The target is a metallopeptidase family protein from Nitrososphaerota.

Target sequence: MEHVKGDFRRRLEEAESFGEIFRVVKSAVQEVLNTRRAGLELILADLPSGIGAMHQPGSNAIVMNRRYLQMLLRSSKTRVEINSHVFFILLHEYLHSLGFLDEDETKILSLRVIKETLGEDHPAYRIAVKDVSELRSLLEKEQDLGSDEDVEIVKDFDTDNTQYIA

Starting minibinder: SAKRAILRSLLYFIIRRFKEYFGDDDDLFDKFEDELDEIEEYLEENFGGDDGSEEDRELYEGIMRFIARIRRARRRRRRRR

Predicted starting complex, target first:
Amino acid sequence: MEHVKGDFRRRLEEAESFGEIFRVVKSAVQEVLNTRRAGLELILADLPSGIGAMHQPGSNAIVMNRRYLQMLLRSSKTRVEINSHVFFILLHEYLHSLGFLDEDETKILSLRVIKETLGEDHPAYRIAVKDVSELRSLLEKEQDLGSDEDVEIVKDFDTDNTQYIA
Amino acid sequence: SAKRAILRSLLYFIIRRFKEYFGDDDDLFDKFEDELDEIEEYLEENFGGDDGSEEDRELYEGIMRFIARIRRARRRRRRRR
């Protein structure tokens, strides 16, 4: 149990890309809920303040608010804290992609996954308890976030096809 | 396309928020209406032009009509309360 948490905590802290964070998300869900999927893509776009991320169940895309990421990167937060925010957002949408559609149930599952793999004392747990909706007022106060750039498709996001044989 | 994925995901987001807040107290629904204002502005700025595909335009217009229906339903409910 404690060795499992130590492994997940290190992997999340050391992650340097969305793909690396997402692999931690997928491994955590597999550990706790014994389920997984592949074939997801991540799209970054400048979305309204009330949206951290979104996903249409049955589709292959998670859309993340680039303004939220910019706010995190401008903050004085540590790498662990930044990665924990991204972890929680991806976890929530990943659970939706697995067919957990009810928001209250998905929040309960997110908290369980985080508790069992990272611990209740981990920043990801506090973030999950507060939910993305509390971040809306912070984004509204940060009026200069966003860019003129088009949407971005994140490369190598869900690329764990290790069974590809030519 | 990425733009179509955004439109579809946003529609699902709006439907989910509406289901969560419809019938709740007026303060929570007022916050949802503030969200809708921002979403409408985003949609107009990013999808309101004529340069999208027919499918993208139809989806955009469908979302805008759905938002209008939400606002009408709220006005009727507020008058009765």

All structures and binding outcomes here are predicted, not measured.

Problem: Is the binder variant Glu20Tyr/Lys31Arg/Glu35Lys worth synthesizing for tighter predicted binding?

Solution: No, it probably binds worse, so the starting design remains the reference, the best so far. Binder residue 35 loses its salt bridge to target Arg136 and now carries the same charge as that arginine. This may outweigh Tyr20's new packing against target Glu103 and Asp104. Binder residue 31 makes no lasting contact in either form.

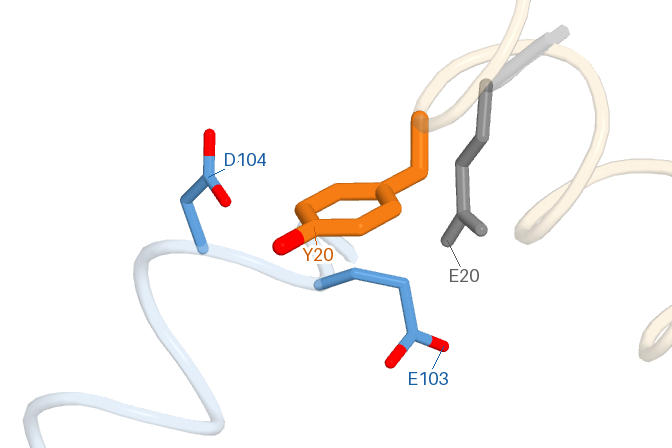
Glu20Tyr, with the old side chain gray, the new one orange, and target Glu103 and Asp104 blue. The close-ups each come from a single predicted structure, whose polar contacts are dashed; the text follows the consensus of the predictions, so the two can differ.

Problem: Should Ala5Met/Ser9Met/Leu10Gln/Tyr42Thr go into affinity maturation?

Solution: No, it is predicted to undermine binding severely. The design cannot be placed reliably on the target, so its contacts are unknown. In the reference, Ser9 and Leu10 rest on target Met54, and Tyr42 on target Leu47 and Pro48. A polar glutamine and a short threonine may suit these nonpolar surfaces poorly.

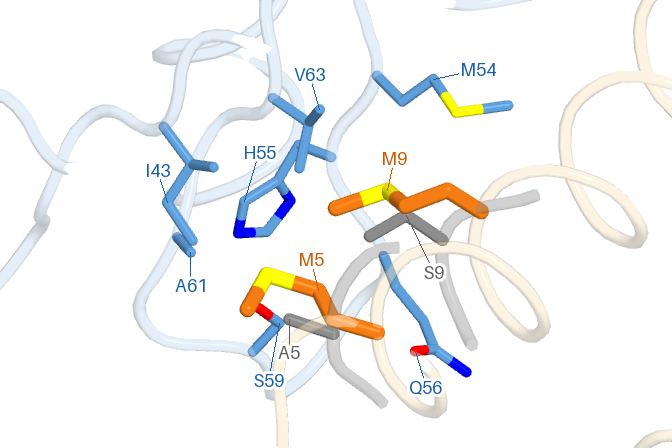
Ser9Met and Ala5Met, with target Ile43, Met54, Ala61 and Val63.

Problem: Might Arg8Trp/Arg16His be expected to bind more poorly?

Solution: Yes, poorer binding is expected. Binder Trp8 lies against target Gln56, as the arginine does, but His16 loses the packing and salt bridge with target Glu103. Histidine, shorter and mostly neutral, is probably a poor partner for that carboxylate.

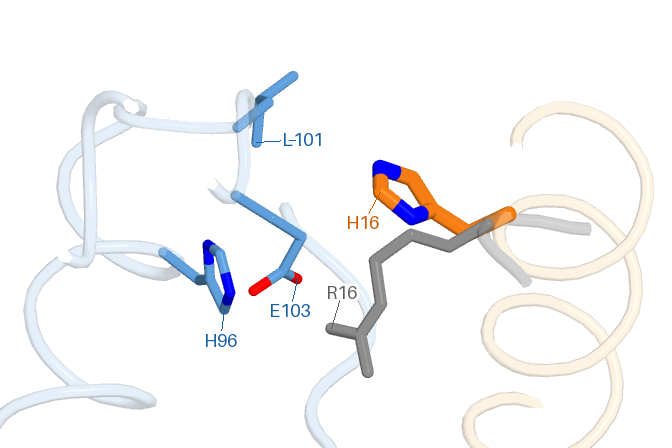
Arg16His, with target His96, Leu101 and Glu103.

Problem: Could you tell me whether Phe13Trp/Glu35Tyr improves predicted affinity?

Solution: Yes, predicted affinity improves, and this design becomes the reference. The larger ring of binder Trp13 keeps the contact with target Ile51 and also reaches Met54, plausibly burying more nonpolar surface. Binder residue 35 trades its salt bridge for packing against target Gly50 and Arg136, while binder Arg17 gains a bridge to target Glu103. Neither substitution can be credited alone.

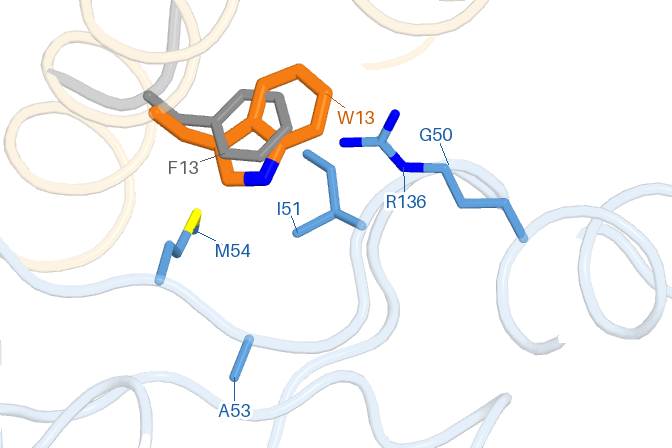
Phe13Trp, with target Gly50, Ile51 and Met54.

Problem: Would Tyr12Ile/Arg17Tyr/Glu20Ser/Tyr21Trp hurt the binder's modelled grip?

Solution: Yes, it is predicted to weaken binding greatly. Binder residue 12 keeps target Gln56 but loses Pro57, and residue 17 gives up its salt bridge to target Glu103. Ser20 and Trp21 add no stable contact, so the binder appears to lose ring packing and charge pairing for nothing in return.

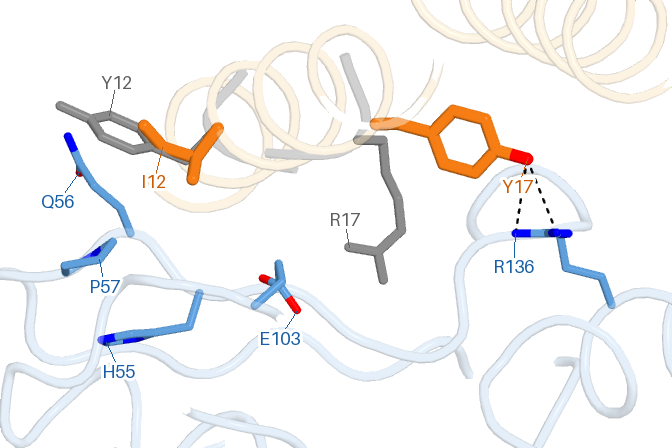
Tyr12Ile and Arg17Tyr, with target Gln56, Pro57 and Glu103.

Problem: Is Ile6Leu/Ile39Val predicted to bind more tightly than the reference?

Solution: No, less tightly in the prediction. Binder residue 6 keeps target Met54 but loses Val63. Binder Ile39 sits against target Pro48 and Ile51, whereas the shorter valine only grazes Pro48. Both substitutions are hydrophobic, which suggests that shape and reach matter here.

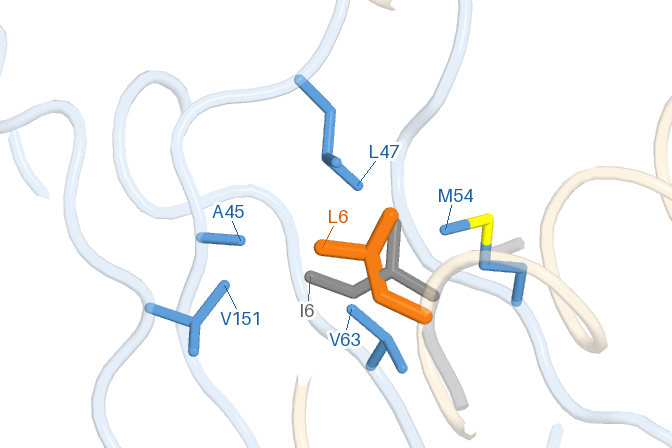
Ile6Leu, with target Met54 and Val63.

Problem: Is Arg17Trp/Glu38Ala worth making for tighter predicted binding?

Solution: No, it is expected to bind worse. Binder Trp17 leans on target Glu103 and Arg136 but cannot form the salt bridge, and Ala38 loses the hydrogen bond to target Ser49. The added packing apparently does not repay these polar losses.

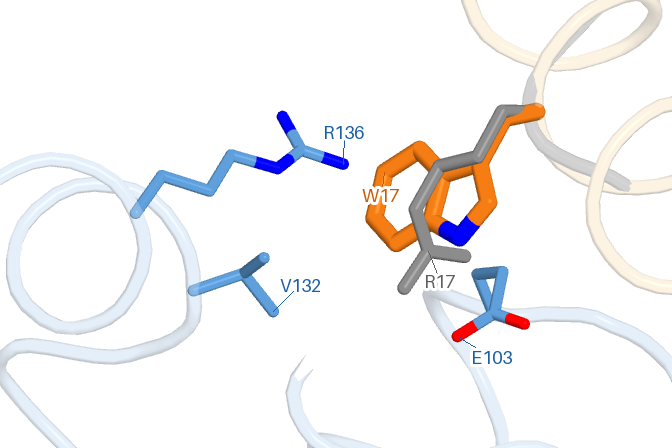
Arg17Trp, with target Glu103, Val132 and Arg136.

Problem: Does Tyr12Phe/Tyr42Leu belong in affinity maturation?

Solution: No, computed binding falls sharply. No trustworthy pose emerges to show why. Binder residue 12 loses only a hydroxyl, while residue 42 loses the ring that covers target Leu47 and Pro48. Either could contribute.

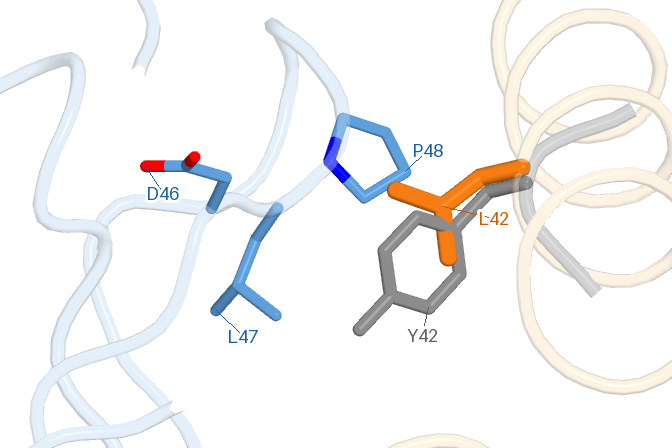
Tyr42Leu, with target Asp46, Leu47 and Pro48.

Problem: Should we expect poorer binding from Tyr12Phe/Arg16Thr?

Solution: Yes, far poorer binding is expected. The binder adopts a different pose, with Phe12 leaving target Pro57 for a patch that includes Met54, Ala61 and Val63. Binder Arg16 hydrogen-bonds to the target's His55 backbone, touches His96 and pairs with Glu103; threonine does none of this. The arginine may therefore help fix the binder's position.

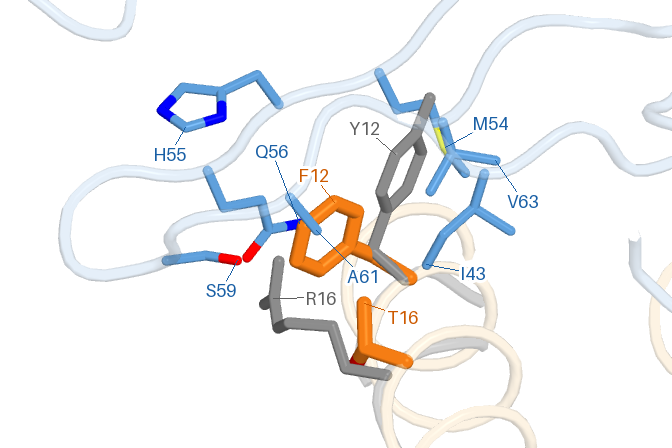
Tyr12Phe/Arg16Thr, with the old binder laid onto the new pose, and target Met54, Gln56, Ala61 and Val63.

Problem: Can you say whether Glu20Gly/Tyr42Ile improves predicted affinity?

Solution: No, predicted affinity drops steeply. The placement is too uncertain to read contacts from. Glycine may destabilize the binder's first helix, and isoleucine may not replace a flat ring against target Leu47 and Pro48.

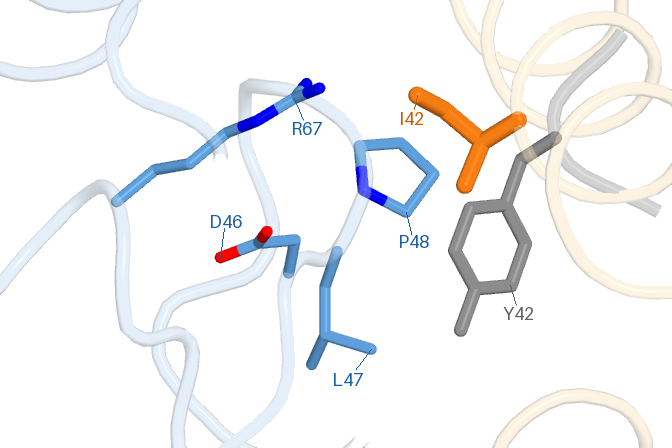
Tyr42Ile, with target Asp46, Leu47 and Pro48.

Problem: Would Glu20Tyr/Tyr42Trp/Phe66Leu loosen the binder's modelled hold?

Solution: No, it is predicted to improve it, and this design becomes the reference. Binder Trp42 preserves the packing on target Leu47 and Pro48 and adds a hydrogen bond to the Asp46 backbone. Tyr20 removes a negative charge beside target Glu103 and rests against Glu103 and Asp104. Both plausibly help, although Glu20Tyr also appears in the first design, which fares worse. Binder residue 66 stays off the interface.

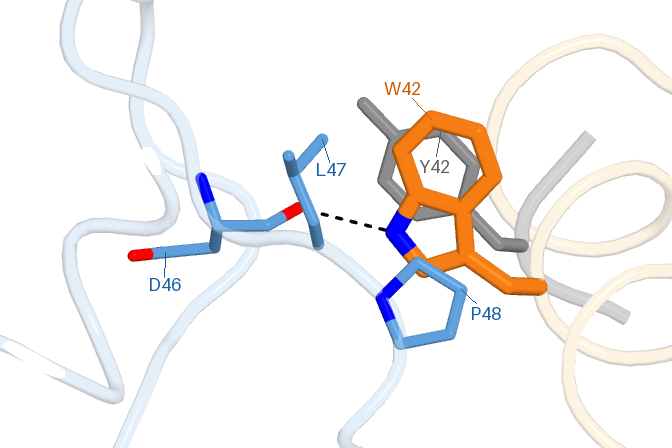
Tyr42Trp, with target Asp46, Leu47 and Pro48.

Problem: Is Ala5Ile/Tyr12Trp expected to bind more tightly than the reference?

Solution: Yes, tighter binding is predicted, and both substitutions are carried forward. Binder Ala5 only brushes the target, whereas isoleucine reaches far enough to pack against target Ile43. Trp12 retains the contacts with target Gln56 and Pro57, perhaps covering them more fully. The gain comes despite binder Ile6 losing touch with target Val63.

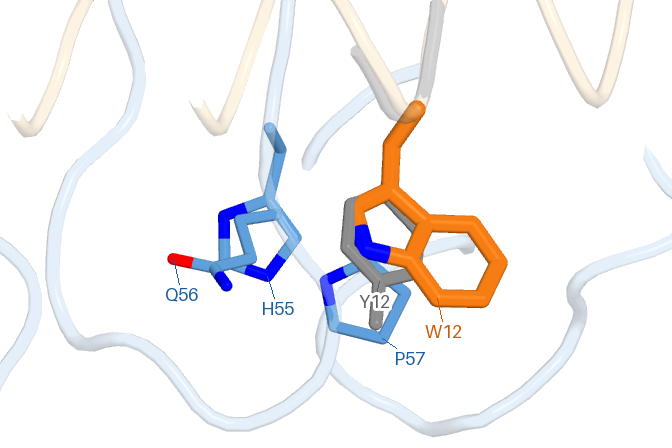
Tyr12Trp, with target His55, Gln56 and Pro57.

Problem: Is Lys31Glu/Arg79Ala worth synthesizing for stronger predicted binding?

Solution: Probably not; predicted binding looks about unchanged, and the reference stays. Neither binder position has a lasting target contact to lose, and Glu31 merely skims target Arg136, apparently too little to matter.

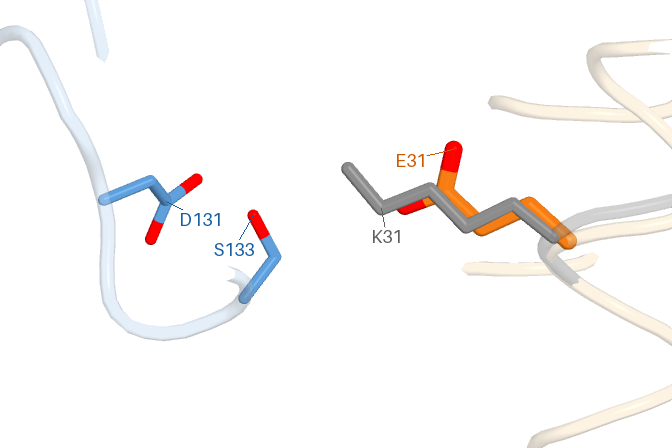
Lys31Glu, with target Asp131 and Ser133.

Problem: Should Glu38Ser/Trp42Asn enter affinity maturation?

Solution: No, it is predicted to undermine binding badly. Binder Glu38 packs against target Pro48 and Ser49, hydrogen-bonds to Ser49 and forms a salt bridge with Arg136; serine offers only a hydrogen bond to Arg136. Asn42 keeps target Pro48 but loses Leu47 and the bond to Asp46. The shorter side chains probably leave this target loop poorly held.

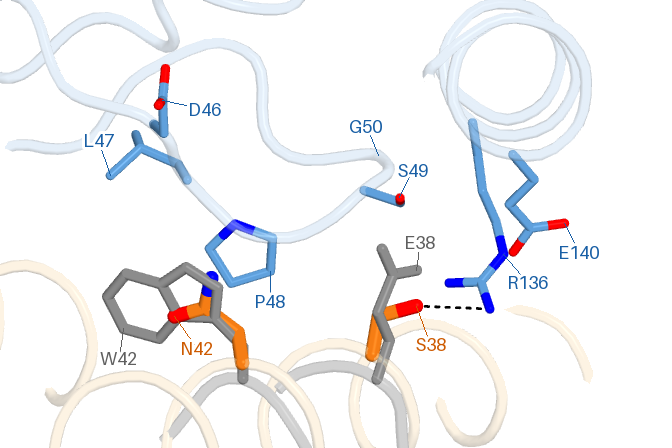
Glu38Ser/Trp42Asn, with target Asp46, Leu47, Pro48, Ser49 and Arg136.

Problem: Might Ala2Val/Leu28Glu/Tyr35Asp/Arg80Ala be expected to bind more poorly?

Solution: No, it is expected to bind better, and it becomes the reference. Binder Asp35 replaces the tyrosine's packing with a salt bridge to target Arg136, and binder Glu38 gains one to target Arg67. Val2 keeps the contact with target Val151, while binder residues 28 and 80 remain off the interface. Better charge pairing is a plausible cause, though no substitution is tested alone.

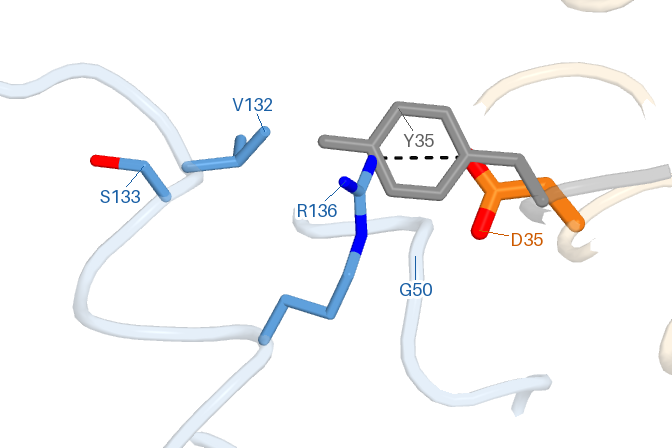
Tyr35Asp, with target Gly50, Ser133 and Arg136.

This last design is the best overall, with a confidently modelled interface and far better predicted binding than the start. It carries Ala2Val/Ala5Ile/Tyr12Trp/Phe13Trp/Glu20Tyr/Leu28Glu/Glu35Asp/Tyr42Trp/Phe66Leu/Arg80Ala.

Final sequence: SVKRIILRSLLWWIIRRFKYYFGDDDDEFDKFEDDLDEIEEWLEENFGGDDGSEEDRELYEGIMRLIARIRRARRRRRRAR

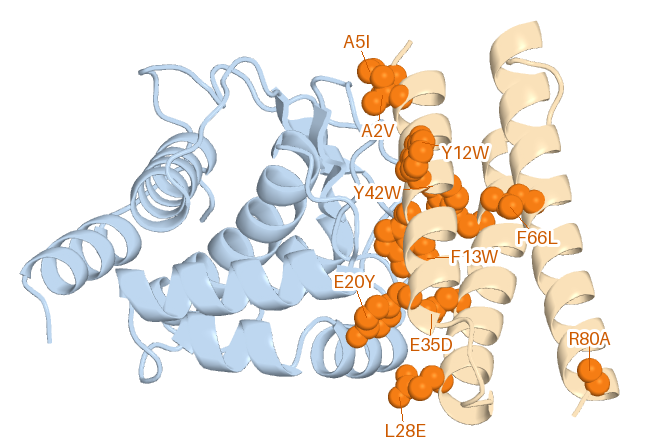
The final complex, with the target pale blue, the binder pale orange, and side chains that differ from the start as orange spheres.

The predictions favor an interface carried by the binder's first two helices, though each preference is inferred from grouped substitutions. On the first helix, they favor isoleucines at 5 and 6 against target Ile43 and Val63, and large aromatics at 12 and 13 against target Gln56, Pro57, Ile51 and Met54, with binder Ser9 and Leu10 also covering Met54. Target Glu103 is best met by arginines at 16 and 17, with a neutral tyrosine at 20.

On the second helix, they favor an acid at 35 for target Arg136, glutamate at 38 for target Ser49 and Arg67, and isoleucine at 39 for target Pro48 and Ile51. Position 42 suits an aromatic hydrogen-bond donor that covers target Leu47 and Pro48 and reaches the Asp46 backbone. The predictions argue against removing that ring, replacing the arginines at 16 and 17, shortening 38 or 39, or placing a positive charge at 35.